The target is the MJ1316 RNA cyclic group end recognition domain-containing protein from Euryarchaeota.

Target sequence: MRKSRALILRMYHDPGYRFADVGICYINRGAPGDLSCIGGDRILRLDRYYIEIASEKGTTPIPYHRVIRICYRGEVVWERGNPGKSGSCSP

Starting nanobody (VHH), numbered sequentially along the chain: QVQLQQSGGGLVQAGGSLRLSCAASGRTSSIGAVGWFRQAPGKEREFVGGIVVLTGFTTYADSVRGRFTISRDDAKATVYLQMNSLKPEDTAVYYCATRRLVVISRREEDYDIWGQGTQVTVSS

In silico complex, binder last:
Amino acid sequence: MRKSRALILRMYHDPGYRFADVGICYINRGAPGDLSCIGGDRILRLDRYYIEIASEKGTTPIPYHRVIRICYRGEVVWERGNPGKSGSCSP
Amino acid sequence: QVQLQQSGGGLVQAGGSLRLSCAASGRTSSIGAVGWFRQAPGKEREFVGGIVVLTGFTTYADSVRGRFTISRDDAKATVYLQMNSLKPEDTAVYYCATRRLVVISRREEDYDIWGQGTQVTVSS
């Protein structure tokens, strides 16, 4: 299991977290900086290979390998490549 | 219950290296993140760096970034602080601390369980 999926599942199942306060940032070509960030309130399903998110046209699958940053209440809790200096959790 | 045992400190010349250990025992599965803090004489305790145990994600204070590295050995329930290119201003008592959430905090009050402290002295 990818570490990103394991972390999101931990925050989804553990009642000590408010899942709506989770944020994920993923690669999205065409978006500003080729990056999009969403809150946990837009995550519909945590499938085996992808995250299903709400979109204008229904649902959009985001593969876990495209997730580059995970946040909780505005703090970076994981980032791909692990640079030791976090990026932004804001859109 | 979690207990933390620290080791690895000492005296070293400037430019040298040391590795500190923070060994956890008890209900170690409850540990979400480990933070390292240090306190020099006459100064407030300051954040050095931390690690999310589940993922290995790390972050560091600007003053140590690039010189210090945090790692873990899950089999030994131990977190390490590798300190390279040490400077006299790194002289302090170093503490490891744990919290349940998988969120590294720079605030010492967010950590529940603390190690006993390890003296690091860097001579010029």
């Amino acid at each position: 299991m990818r570490k990103s999926r394991a972390l999101i599942l931990r925050m989804y199942h553990d009642p000590g977290y408010r899942f709506a306060d989770v944020g994920i940032c993923y690669i999205n070509r065409g978006a500003p900086g080729d990056l999009s960030c969403i809150g946990g309130d837009r995550i519909l399903r945590l499938d085996r290979y992808y995250i299903e998110i709400a979109s204008e046209k229904g649902t959009t699958p985001i593969p876990y390998h495209r997730v580059i940053r995970i946040c909780y209440r505005g703090e970076v809790v994981w980032e791909r490549g692990n640079p030791g200096k976090s990026g932004s959790c804001s859109p | 219950q979690v207990q933390l045992q620290q080791s690895g400190g000492g005296l070293v010349q400037a430019g040298g290296s040391l590795r500190l250990s923070c060994a956890a025992s008890g209900r170690t599965s409850s540990i979400g993140a480990v933070g390292w803090f240090r306190q020099a004489p006459g100064k407030e305790r300051e954040f050095v760096g931390g690690i999310v145990v589940l993922t290995g994600f790390t972050t560091y204070a600007d003053s140590v970034r690039g010189r210090f590295t945090i790692s873990r050995d899950d089999a030994k329930a131990t977190v390490y602080l590798q300190m390279n290119s040490l400077k006299p201003e790194d002289t302090a008592v170093y503490y490891c601390a744990t919290r349940r959430l998988v969120v590294i905090s720079r605030r010492e009050e967010d950590y529940d369980i603390w190690g006993q402290g390890t003296q690091v002295t860097v001579s010029s």

All structures and binding effects described here were computed, and none was measured.

The first design, V102F in CDR3, was predicted to impair binding relative to the starting nanobody, which served as the template. Val102 had rested against Leu7, Arg10 and Tyr17 of the target and formed a backbone hydrogen bond to Tyr17. With phenylalanine, the nanobody could not be placed with confidence, perhaps because a rigid ring was too bulky for that space.

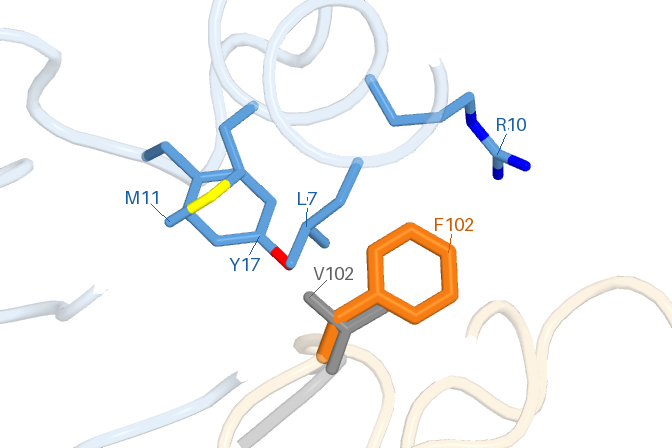
V102F is shown with the old side chain in gray, the new one in orange, and target residues Leu7, Arg10, Met11 and Tyr17 in blue. These views use one predicted model apiece and draw its polar contacts as dashes; only those that persist from model to model count as bonds in the text.

At the next CDR3 position, V103L was disfavored by the calculation. Val103 had made nonpolar contact with the target's Tyr72 and Val77, and the leucine design gave no reliable complex. Leucine is also hydrophobic but reaches farther, so the difficulty was probably one of shape.

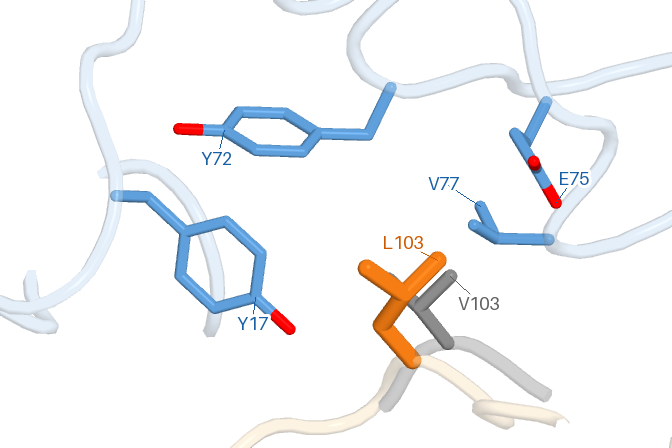
V103L is shown with target residues Tyr17, Tyr72, Glu75 and Val77.

G56Q, in CDR2, was predicted to be tolerated. Neither glycine nor glutamine touched the target consistently. The neighboring Thr55 lost its backbone hydrogen bond and packing with target Lys3, but the nanobody's Arg72 also ceased to lie near that lysine, easing a like-charge encounter. These effects may have offset each other. As with any design that brought no gain, the template was kept unchanged.

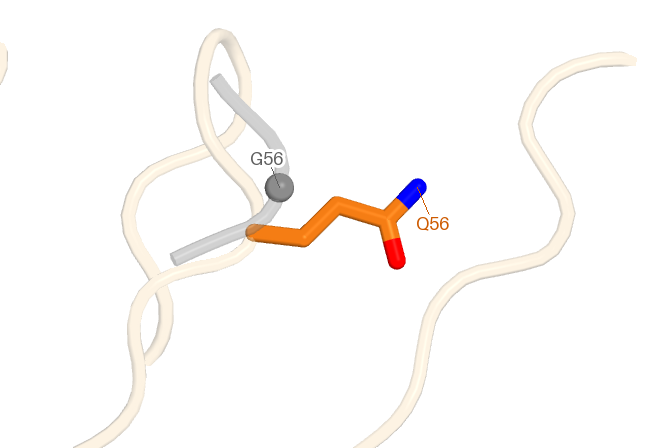
G56Q is shown, with no target residue near enough to be drawn.

The substitution V103N was predicted to be damaging. It put a polar amide where valine had met the target's Tyr72 and Val77, and no dependable binding mode emerged. An amide sheds water at a cost, which this largely nonpolar patch was unlikely to repay with hydrogen bonds.

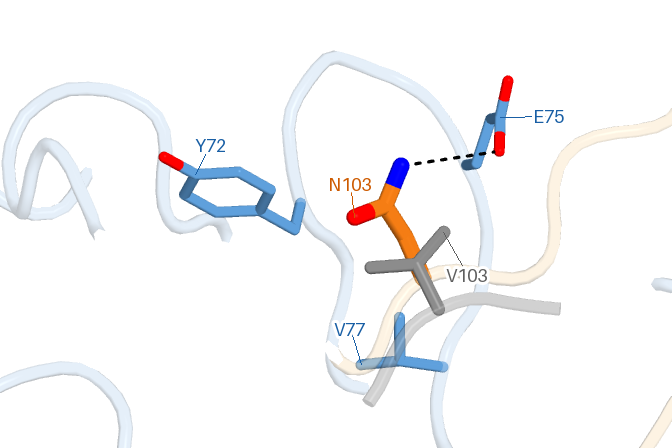
V103N is shown with target residues Tyr72, Glu75 and Val77.

The calculation disfavored T55R in CDR2. Thr55 had fitted among Lys3, Leu7 and Trp78 of the target, with a backbone hydrogen bond to Lys3. The arginine design's position on the target was uncertain. A long, positively charged side chain plausibly suited neither the hydrophobic residues nor the nearby lysine.

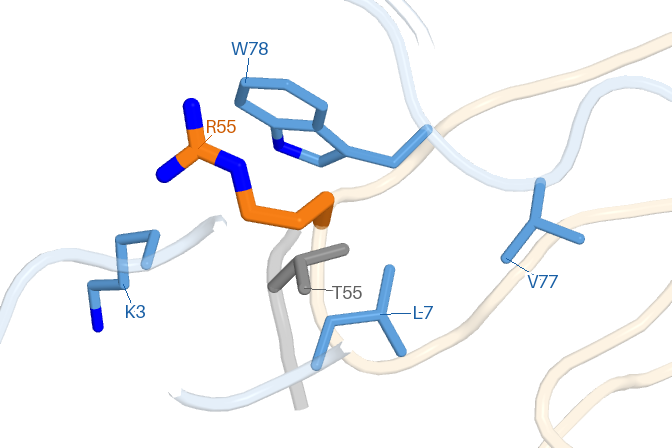
T55R is shown with target residues Lys3, Leu7, Val77 and Trp78.

L54M/R100K, spanning CDR2 and CDR3, left predicted binding about the same. Leu54 had lain against Ala6, Leu7 and Arg10 on a target helix, and methionine kept the contacts with Leu7 and Arg10. Arg100 had formed a salt bridge with target Asp14, whereas lysine only grazed the target's Arg10 and Tyr17. Elsewhere, Val103 gained contact with target Glu75, and Thr55 stopped packing against target Lys3. Since the substitutions came together, neither could be judged neutral on its own.

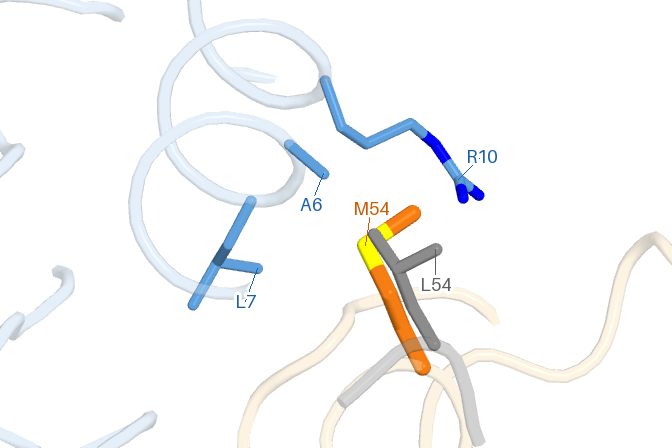
The L54M substitution is shown with target residues Ala6, Leu7 and Arg10.

R100L was predicted to impair binding. Leucine has no charge with which to replace the arginine's salt bridge to Asp14, in a target loop, and the model found no convincing arrangement of the two proteins. The loss of that pairing was a likely contributor.

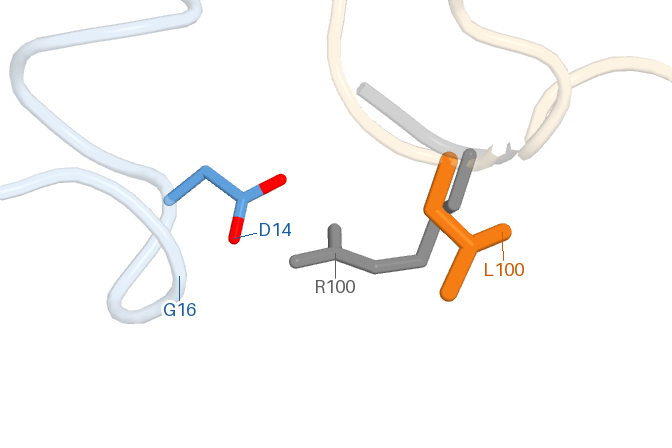
R100L is shown with target residues Asp14 and Gly16.

Shortening the adjacent CDR3 residue with L101V was also disfavored by the calculation. Leu101 had leaned on the ring of target Tyr17, and with valine the complex was poorly defined. Valine is shorter and branches closer to the backbone, so it may have been unable to cover the ring in the same way.

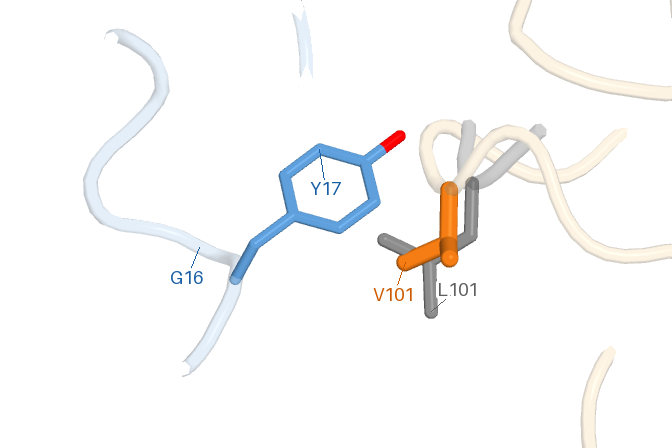
L101V is shown with target residues Gly16 and Tyr17.

In CDR2, T58N was predicted to be tolerated. Threonine and asparagine each just brushed Gly84 in a target loop, and the other contacts were unchanged. An exchange of small polar residues at the rim of the interface evidently mattered little to the model.

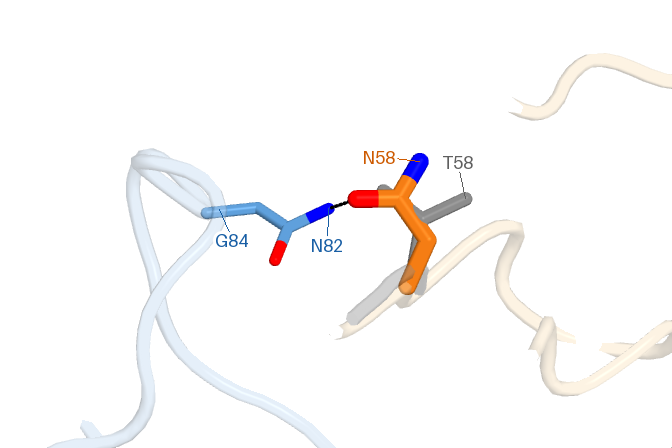
T58N is shown with target residues Asn82 and Gly84.

The double substitution T55L/V102L was predicted to be damaging. Thr55 had contacted the target's Lys3, Leu7 and Trp78, and Val102 its Leu7, Arg10 and Tyr17. With both replaced, no trustworthy pose was obtained. Two larger, forked side chains may have crowded the area around target Leu7, although either substitution alone could have been responsible.

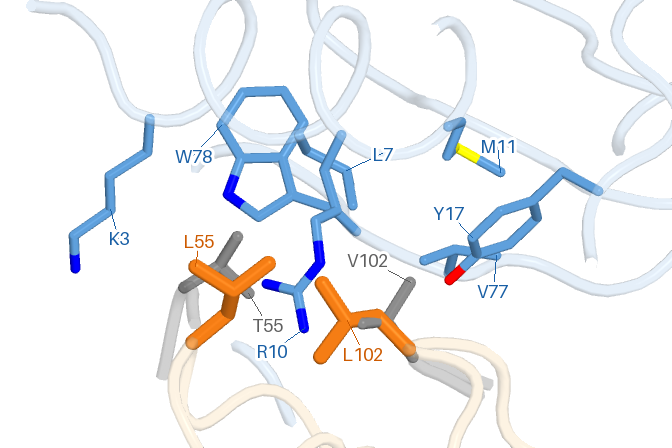
T55L/V102L is shown with target residues Lys3, Leu7, Arg10, Met11, Tyr17, Val77 and Trp78.

With L54G, the calculation pointed to impaired binding. Glycine removed the side chain that had covered Ala6, Leu7 and Arg10 of the target helix, and the nanobody no longer settled clearly on the target. Lost packing and a more flexible CDR2 backbone could both have contributed.

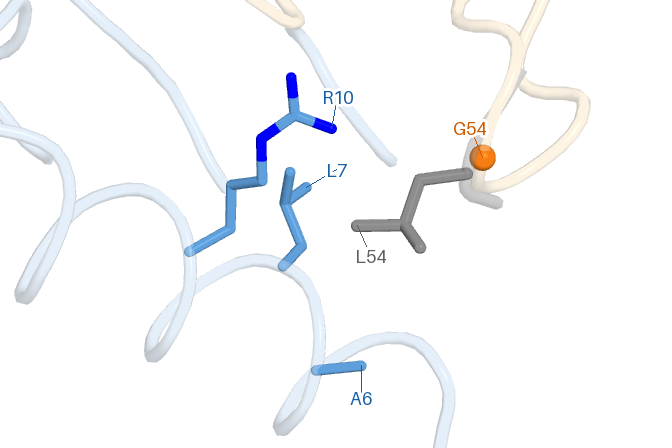
L54G is shown with target residues Ala6, Leu7 and Arg10.

V102T was disfavored by the calculation. Threonine nearly matches valine in shape but carries a hydroxyl in place of a methyl group, and this was enough to leave the binding mode unresolved. Bulk could not be the explanation here. More likely, a short polar group weakened the packing against the target's Leu7, Arg10 and Tyr17 without reaching a hydrogen-bonding partner.

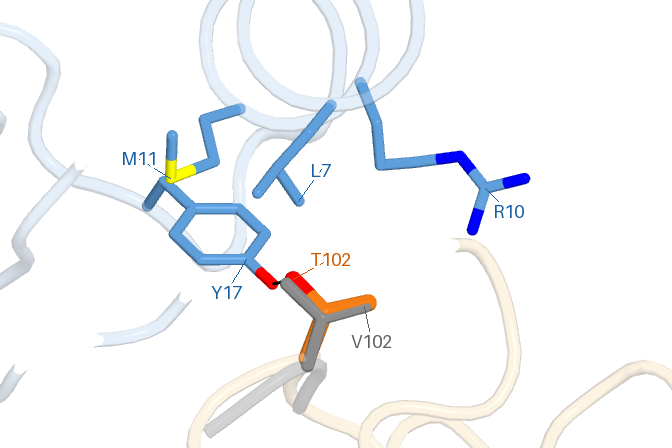
V102T is shown with target residues Leu7, Arg10, Met11 and Tyr17.

For L54K, predicted binding was essentially unchanged. Lysine gave up leucine's contacts with target Ala6 and Leu7 but still lay against Arg10, despite their like charges. Thr55 left the target's Lys3 and Leu7 and hydrogen-bonded to the backbone of its Val77, while the nanobody's Phe57 and Leu101 gained contacts with target Ser86 and Gly16, respectively. This readjustment may have compensated for the losses. Taken with the glycine and methionine designs, it suggested that position 54 needed a substantial side chain more than leucine in particular.

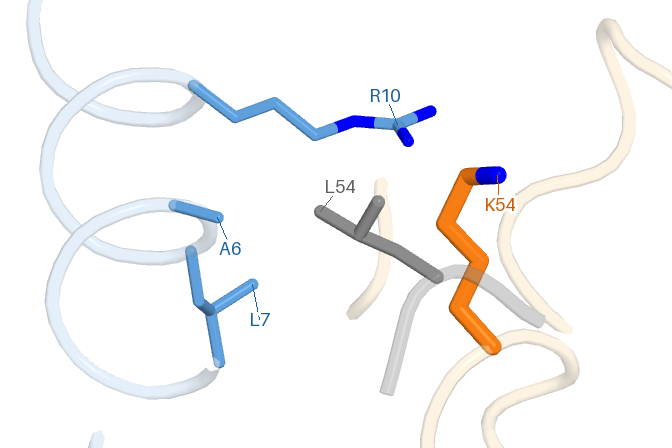
L54K is shown with target residues Ala6, Leu7 and Arg10.

The design carrying V102Y was predicted to be damaging to binding. As with phenylalanine, no credible complex was found once a ring replaced the valine beside target Leu7, Arg10 and Tyr17. The added hydroxyl did not help, consistent with a site poorly shaped for aromatic side chains.

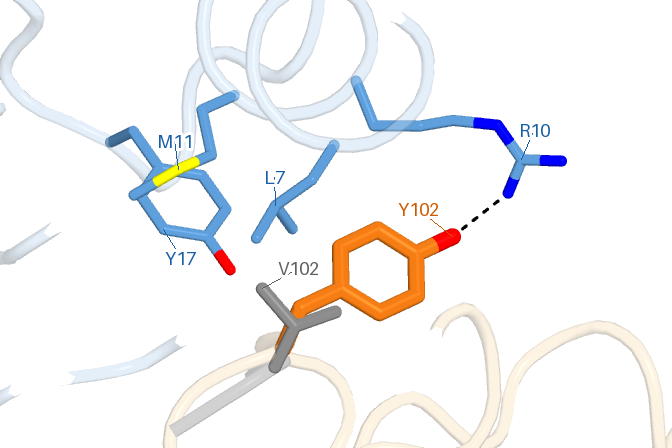
V102Y is shown with target residues Leu7, Arg10, Met11 and Tyr17.

V52I, in CDR2, was tolerated in the calculation. Valine had scarcely reached Val77 on a target strand, whereas the longer isoleucine packed against it. However, Thr55 lost its backbone hydrogen bond and packing with target Lys3, so one contact may simply have been traded for others. The starting nanobody remained the template.

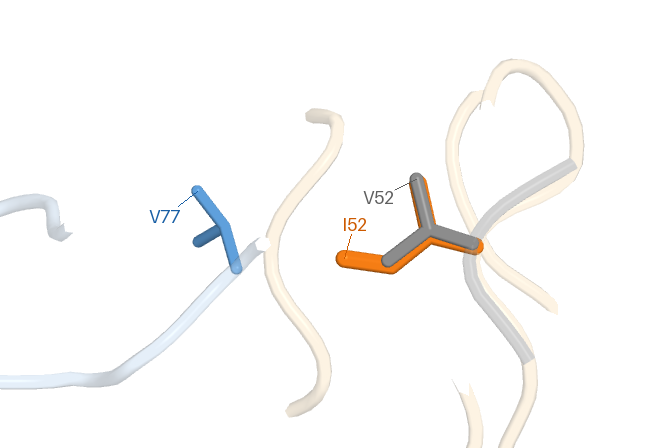
V52I is shown with target residue Val77.

F57Y/V103P, in CDR2 and CDR3, was predicted to improve binding greatly and became the new template. Tyr57 preserved the phenylalanine's packing along the target strand from Val76 to Glu79 and also reached target Asn82. Pro103 retained the valine's contacts with target Tyr72 and Val77. The interface drew in around Val77, which now met the nanobody's Val52 and Val102 and formed a hydrogen bond through its backbone with Thr55. In turn, Thr55 released target Lys3.

Tyrosine offers the same flat ring as phenylalanine, with a polar tip suited to the edge of an interface. Proline is compact and nonpolar, unlike the longer leucine or polar asparagine tried there, and may have stiffened CDR3 in a useful conformation. Neither substitution was tested alone, so the gain belonged to the pair.

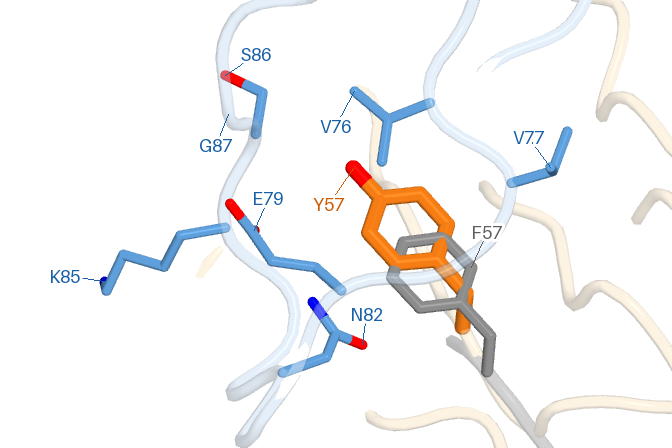
The F57Y substitution is shown with target residues Val76, Val77, Glu79, Asn82, Lys85, Ser86 and Gly87.

On this template, R100K was predicted to impair binding. The salt bridge to target Asp14 disappeared, the lysine made only glancing contact with target Arg10 and Tyr17, and Tyr57 lost touch with target Asn82. Positive charge alone thus seemed insufficient, perhaps because arginine reaches farther and can engage a carboxylate with paired hydrogen bonds. The same substitution had been tolerated alongside L54M in the earlier template, a difference that the contacts did not clearly explain.

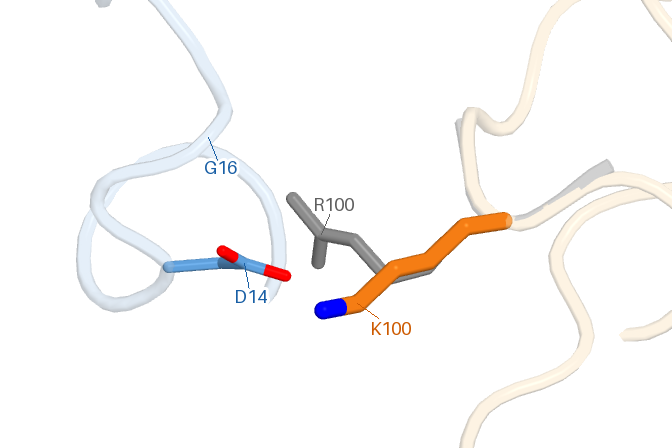
R100K is shown with target residues Asp14 and Gly16.

The calculation favored T55V, which was added to the template. Thr55 had packed against target Leu7 and Trp78 and hydrogen-bonded to the backbone of Val77. Valine gave up that bond, kept the packing and restored contact with target Lys3. Meanwhile, target Arg10 gained contact with Leu54 and lost it with Val102. Replacing a hydroxyl with a methyl group probably suited the hydrophobic surroundings, without the extra length of the arginine and leucine tried earlier.

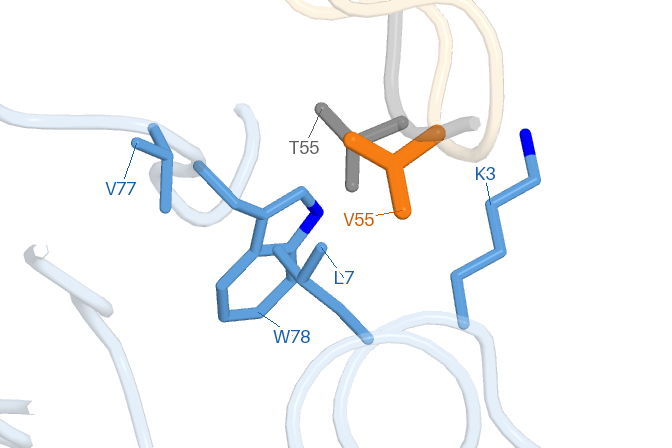
T55V is shown with target residues Lys3, Leu7, Val77 and Trp78.

V102E was predicted to be strongly advantageous and was carried forward. In the template, Val102 had packed against the target's Leu7, Tyr17 and Val77. Glutamate kept the Leu7 contact and the backbone hydrogen bond to Tyr17. It gave up packing on Tyr17 and Val77, but lay along target Arg10, formed a salt bridge with it, and made a further hydrogen bond to Tyr17.

Nearby, Val55 gained a backbone hydrogen bond to target Lys3. The nanobody's Arg100 took over from Ile31 in making a backbone hydrogen bond to target Arg10, which brought like charges close, and Pro103 lost a contact with target Glu75. Glutamate's slender, flexible stem probably preserved nonpolar contact while carrying its carboxylate to polar partners, a combination that phenylalanine, tyrosine, leucine and threonine could not offer. Those residues had, however, been tried on the original template.

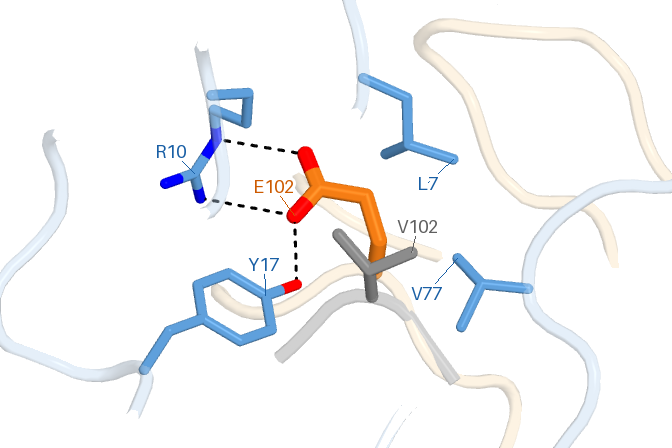
V102E is shown with target residues Leu7, Arg10, Tyr17 and Val77.

The best design overall was therefore T55V/F57Y/V102E/P103 in composition, arising from T55V/F57Y/V102E/V103P. It was predicted to bind far better than the starting nanobody, and its interface was modelled with confidence.

Final sequence: QVQLQQSGGGLVQAGGSLRLSCAASGRTSSIGAVGWFRQAPGKEREFVGGIVVLVGYTTYADSVRGRFTISRDDAKATVYLQMNSLKPEDTAVYYCATRRLEPISRREEDYDIWGQGTQVTVSS

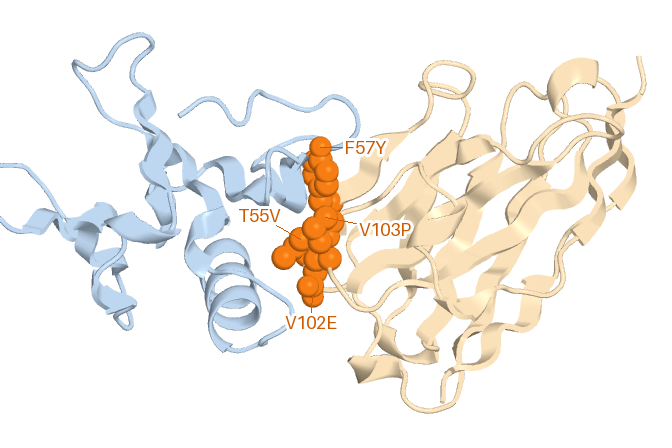
The final complex is shown with the target in pale blue, the nanobody in pale orange, and the side chains that differ from the start as orange spheres.

For this target, the predictions favored an interface carried by CDR2 and CDR3, with close nonpolar packing bordered by well-placed charges. In CDR2, they favored a substantial side chain such as leucine at position 54 against the target helix, and a small hydrophobic valine at 55 between target Leu7 and Trp78. An aromatic ring at 57 lay along the target strand from Val76 to Glu79, and in the final model this tyrosine also hydrogen-bonded to target Ser86. In CDR3, they favored arginine at 100 for target Asp14, leucine at 101 for Tyr17, glutamate at 102 for Arg10 and Tyr17, and a compact nonpolar residue at 103 for Tyr72 and Val77. Proline at 103 and tyrosine at 57 were supported only as a pair.

The substitutions tried at nanobody positions 52, 56 and 58 made little predicted difference. The calculations argued against removing the side chain at 54, placing a long cationic residue at 55, replacing the arginine at 100, shortening the leucine at 101, putting a ring or a short polar group at 102, and using a longer or polar side chain at 103.